The binder covers a mostly helical surface of the target, the protein with UniProt accession Q553D3. Side chains from four binder strands lie across a patch of isoleucine, leucine and phenylalanine, bordered by glutamates, lysines and neutral polar groups. The structures and binding outcomes here are all computed, and none of these binders has been made or assayed.

Target sequence: NRFKSVNELYSTELSYLNSLLILRDFYFIPMEVEARVTKLFKSEEINKVFSNLKSILQISTEITHLLEERLSVSPVKIGDIFVKFAPIFKIYVEYVNNFDKVAPQLKAMTENPQSKKFFSEQRNKSRVATDINSLLIMPVQRCPRYELLLREILKHTQEDHVEFKNIKSAYESIKDINKYINDR

Starting binder: GTRVRIFVAVEGDSPEKLREFAERVIEEARKLAEKLGGKIRVEVTESGNRLFIVITVEGLTPEEAKEIAERLKELAEELAKKLGLEVYIAVEIRTYG

In the starting model, binder F7, F52, Y88 and A90 gather around target I88 and, between them, also reach the hydrophobic side chains of I59, F85 and I91. Binder arginines pair with target glutamates: R3 and R5 with E62, R94 with E69, and R50 with E94. Each trial makes one edit to the working design, the best variant so far, and is judged against it.

## Trial 1: R94→T

Binder R94, on strand 4, forms a salt bridge with target E69. With threonine there, the variant is a far poorer predicted binder, and R94 stays. The model cannot place this variant on the target with confidence, so there are no new contacts to read. Threonine is short and uncharged, and the loss of the ion pair is a plausible cause.

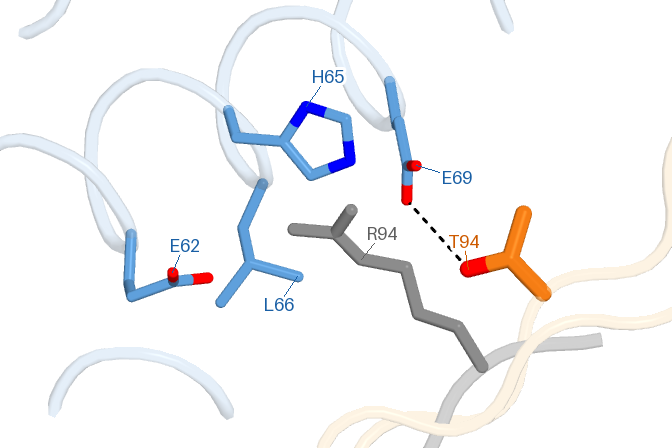
Binder R94→T, with the old side chain in gray, the new one in orange, and target E62, H65, L66 and E69 in blue. Dashes in these pictures mark polar contacts in a single prediction; the text follows the consensus of the predictions, so the two can differ.

## Trial 2: V54→H

On strand 3, binder V54 only grazes target Q58. Histidine makes neither a better nor a poorer predicted binder, and the edit is not kept. The binder takes a different pose, with H54 against target Y10, outside the starting site. The tie therefore says little about how histidine would fit beside Q58.

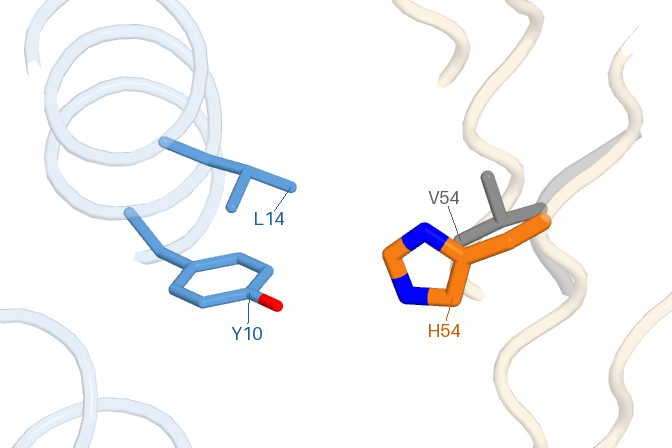
Binder V54→H near target Y10 and L14, with the old binder laid onto the new pose.

## Trial 3: A90→V

The methyl group of binder A90, on strand 4, rests against target F85 and I88. The valine variant is about as good a predicted binder, so the working design is unchanged. V90 keeps both neighbors and adds target K84. Elsewhere, binder T45 gains a hydrogen bond to target S55, while binder F7 leaves target F85 and I88. The gains and losses may simply cancel.

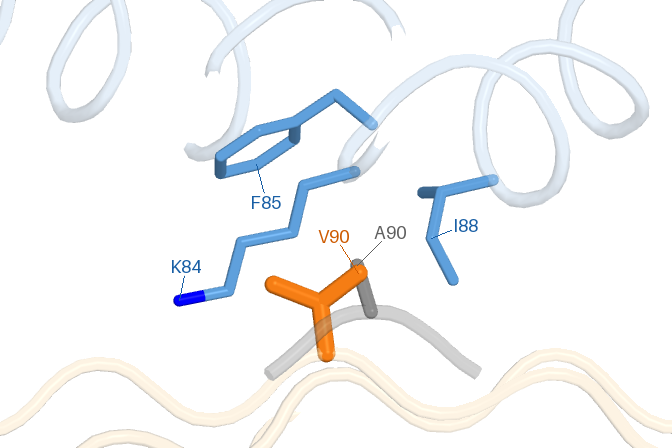
Binder A90→V beside target K84, F85 and I88.

## Trial 4: A90→I

The same binder alanine, against target F85 and I88, now becomes isoleucine. This gives a better predicted binder, which becomes the working design. The pose shifts, and I90 lies against target K84 and F85. Binder R3 trades target E62 for E69, and binder T45 replaces E43 as a hydrogen-bond partner of target Q58. Isoleucine may fill the space by the phenyl ring and the lysine's hydrocarbon stem more fully than alanine or valine, though the rearranged polar contacts could also contribute.

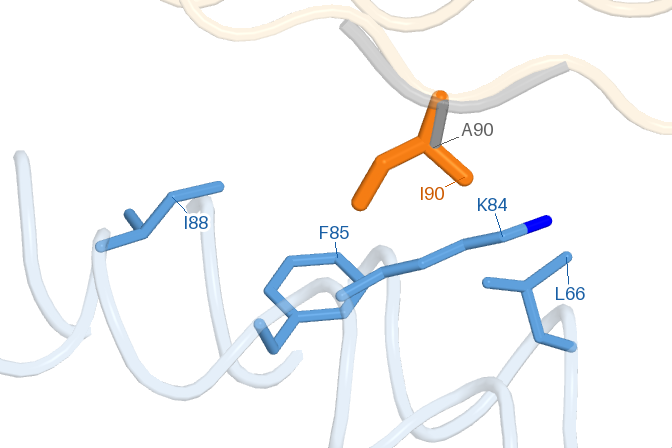
Binder A90→I among target L66, K84, F85 and I88, with the old binder superposed on the new pose.

## Trial 5: A9→N

Binder A9, on strand 1, has no consistent contact with the target. Asparagine makes a much poorer predicted binder and is dropped. No reliable pose emerges, so contacts cannot explain the result. One possibility is that the amide finds no hydrogen-bond partner near the nonpolar target residues P87 and I88.

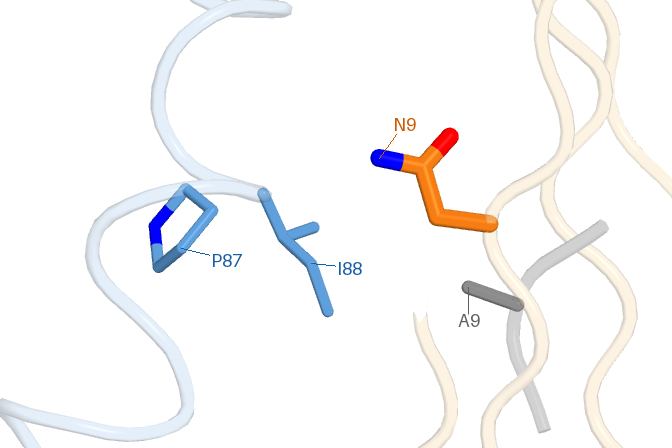
Binder A9→N with target P87 and I88.

## Trial 6: V54→K

In the working design, binder V54 lightly brushes target Q58 and E62. The lysine variant is a far poorer predicted binder, and valine remains. K54 does form a salt bridge with target E62, and further bridges join binder R5 to target E69 and binder E86 to target K90. These gains do not account for the decline, and they show that added ion pairs need not improve a design.

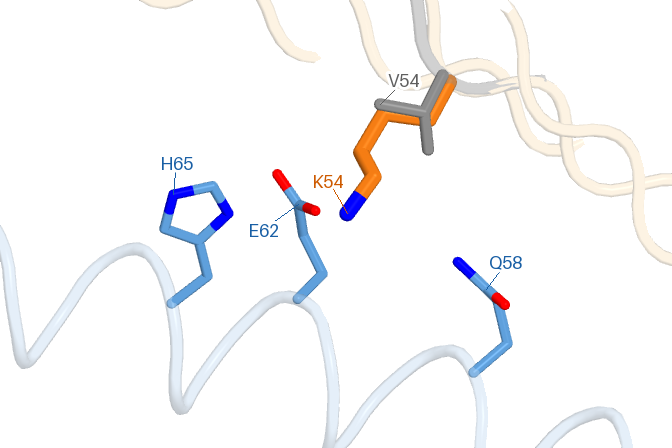
Binder V54→K alongside target Q58, E62 and H65.

## Trial 7: A9→M

Binder A9, still without a steady target partner, becomes methionine. The result is a far better predicted binder, and M9 joins I90 in the working design. M9 reaches target I88 and I91. Nearby, target K90 gains salt bridges from binder E11 and E86 and packing from binder Y88. A long, flexible, nonpolar side chain probably spans a gap that alanine cannot, and suits the isoleucines better than asparagine does. It may also steady the contacts around K90.

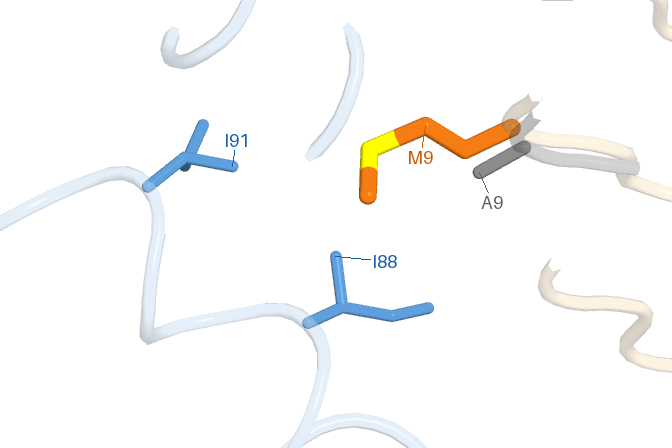
Binder A9→M with target I88 and I91.

## Trial 8: S47→M

Binder S47, on strand 2, sits against target K54 and S55 and hydrogen-bonds to both the backbone and side chain of S55. Methionine here yields a poorer predicted binder and is not carried forward. M47 touches only K54. Binder R50 picks up target S55 but loses its bridge to E94, and the backbone of binder E46 no longer bonds to target K54. The likely cost is the loss of serine's hydrogen bonds, which methionine does not replace.

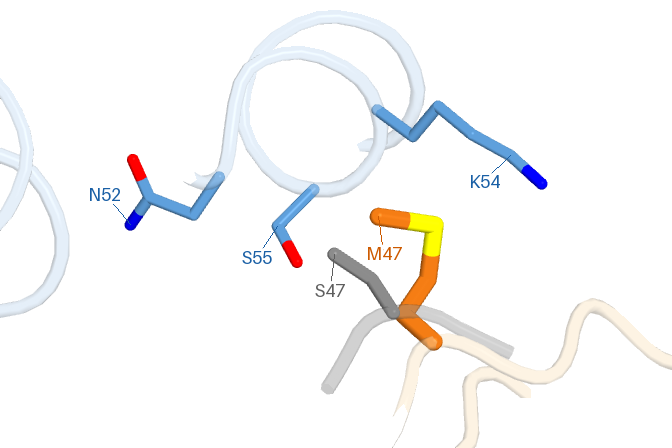
Binder S47→M near target N52, K54 and S55.

## Trial 9: F52→S

The ring of binder F52, on strand 3, lies over target S55 and Q58. Cut back to serine, the design is a much poorer predicted binder, so F52 is retained. S52 scarcely reaches Q58. Binder M9 moves from target I88 and I91 to I59, and binder E11 loses target K90. This suggests that the ring both covers the target helix and holds neighboring contacts in register.

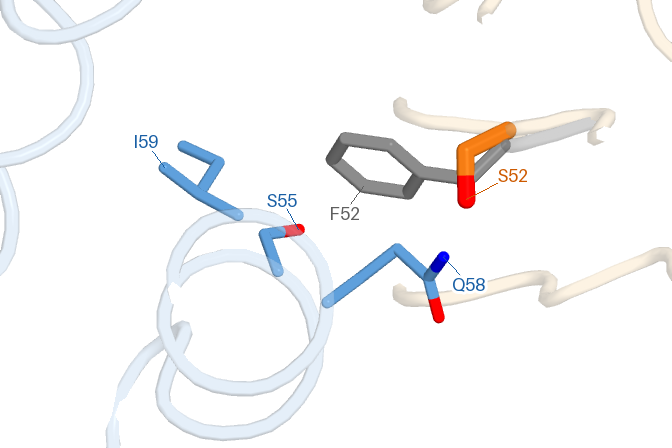
Binder F52→S beside target S55, Q58 and I59.

## Trial 10: S47→N

Asparagine replaces binder S47, the hydrogen-bond partner of target S55 and neighbor of K54. The two designs are comparable predicted binders, and serine stays. N47 preserves both hydrogen bonds and the K54 contact, which may be why it is tolerated where methionine is not. Binder R50 again exchanges target E94 for S55, so that exchange alone seems unlikely to explain the methionine result.

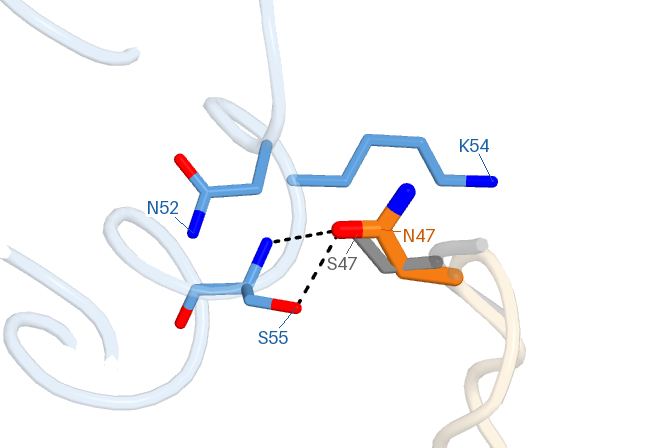
Binder S47→N with target N52, K54 and S55.

## Trial 11: S47→D

Binder S47, still against target K54 and bonded to S55, becomes aspartate. This is a slightly better predicted binder, and D47 enters the working design. It keeps the K54 packing and both bonds to S55, while binder R50 adds its own bond to S55. Asparagine makes these contacts too, so the small advantage may come from negative charge near K54, although no salt bridge between them is modelled.

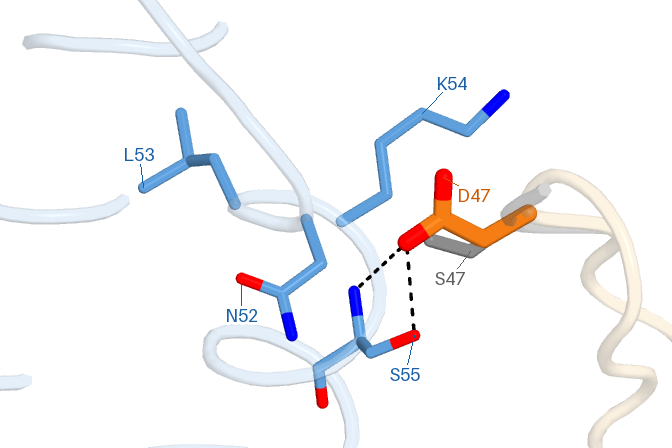
Binder S47→D next to target N52, L53, K54 and S55.

## Trial 12: E86→Y

On strand 4, binder E86 forms a salt bridge with target K90. Tyrosine leaves the design roughly level as a predicted binder, and E86 is kept. Y86 finds no lasting partner, and K90 also loses its bridge to binder E11 and its hydrogen bond to binder Y88. Binder F7 gains packing against target Q58 and I88. Either that compensates, or the polar contacts at K90 contribute little.

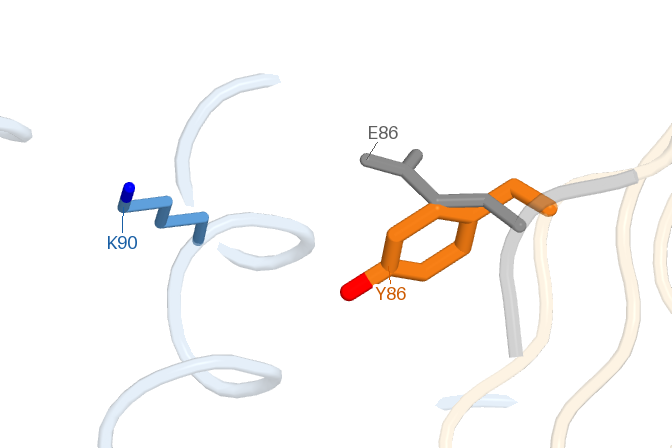
Binder E86→Y and target K90.

## Trial 13: D47→Q

Binder D47 rests on target K54 and bonds to the backbone and side chain of S55. As a predicted binder, the glutamine variant is about equal, so aspartate remains. Q47 holds those contacts, touches target N52 and bonds to the backbone of target S51, while binder I90 loses target I88. The longer reach brings no clear benefit, consistent with bonding to S55 being the main requirement here.

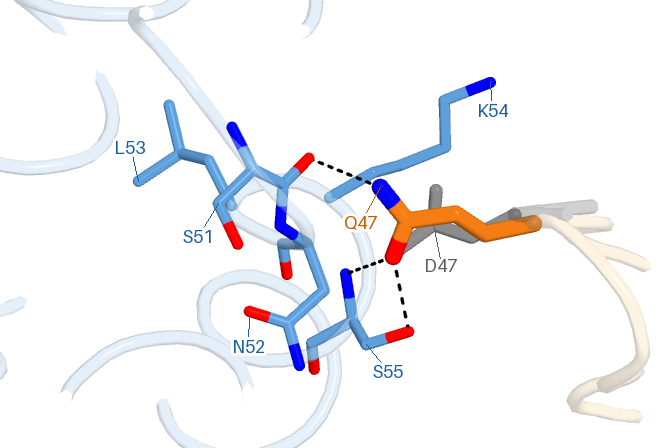
Binder D47→Q along target S51, N52, L53, K54 and S55.

## Trial 14: I90→Y

Binder I90 by now contacts target K84, F85 and I88. Tyrosine produces a poorer predicted binder, and isoleucine stays. Y90 keeps K84 and F85, reaches target L66 and hydrogen-bonds to target R70 and D80, but gives up I88. Binder M9 loses target I91, and binder E11 loses target K90. The ring may be too large to fit without disturbing the neighboring packing.

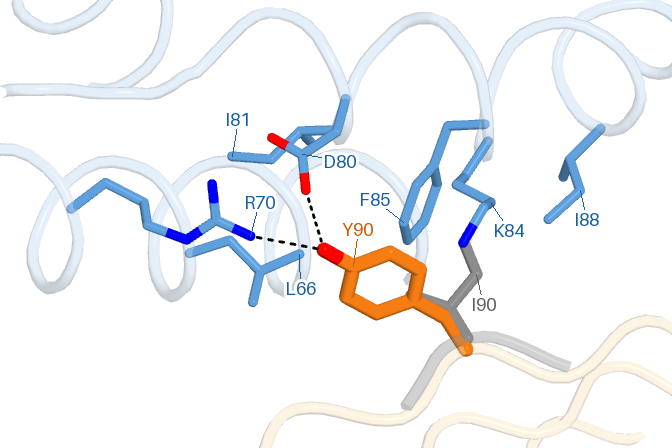
Binder I90→Y among target L66, R70, D80, K84, F85 and I88.

## The final design and what the target wants

The best design overall carries A9→M/S47→D/A90→I. It is a far better predicted binder than the start, and its interface is modelled with confidence.

Final binder: GTRVRIFVMVEGDSPEKLREFAERVIEEARKLAEKLGGKIRVEVTEDGNRLFIVITVEGLTPEEAKEIAERLKELAEELAKKLGLEVYIIVEIRTYG

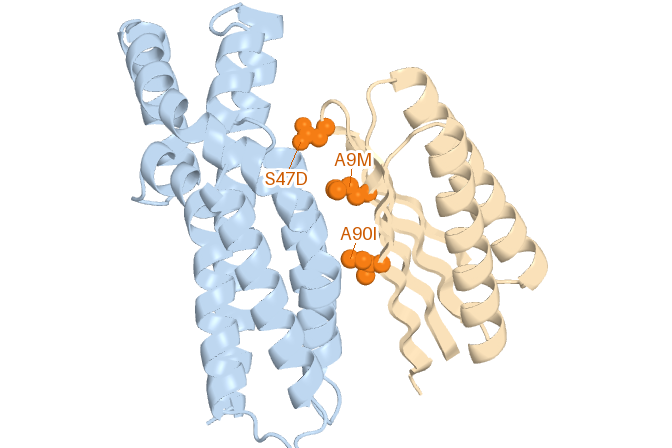
The whole final complex, with the target in pale blue, the binder in pale orange, and the side chains changed by A9→M/S47→D/A90→I as orange spheres.

The predictions favor well-sized nonpolar side chains over target F85, I88 and I91. Methionine at binder position 9 gives the largest gain, whereas asparagine there is very costly. At binder position 90, isoleucine does best: valine adds nothing clear over alanine, and tyrosine is poorer despite its hydrogen bonds. Binder F52 appears to need its bulk over target S55 and Q58.

Around this center, the predictions favor a side chain at binder position 47 that can hydrogen-bond to target S55. Aspartate is slightly ahead of serine, asparagine and glutamine are tolerated, and methionine is disfavored. They also favor keeping binder R94, tested only when it pairs with target E69, although it bonds to target S72 in the final model. Binder R3 and R5 pair with target E69 and E62, but no trial tests their contribution.

Salt bridges alone are an unreliable guide to predicted binding on this surface. The one from binder E86 can go at little cost, while lysine at binder position 54 makes a new one and is still best avoided.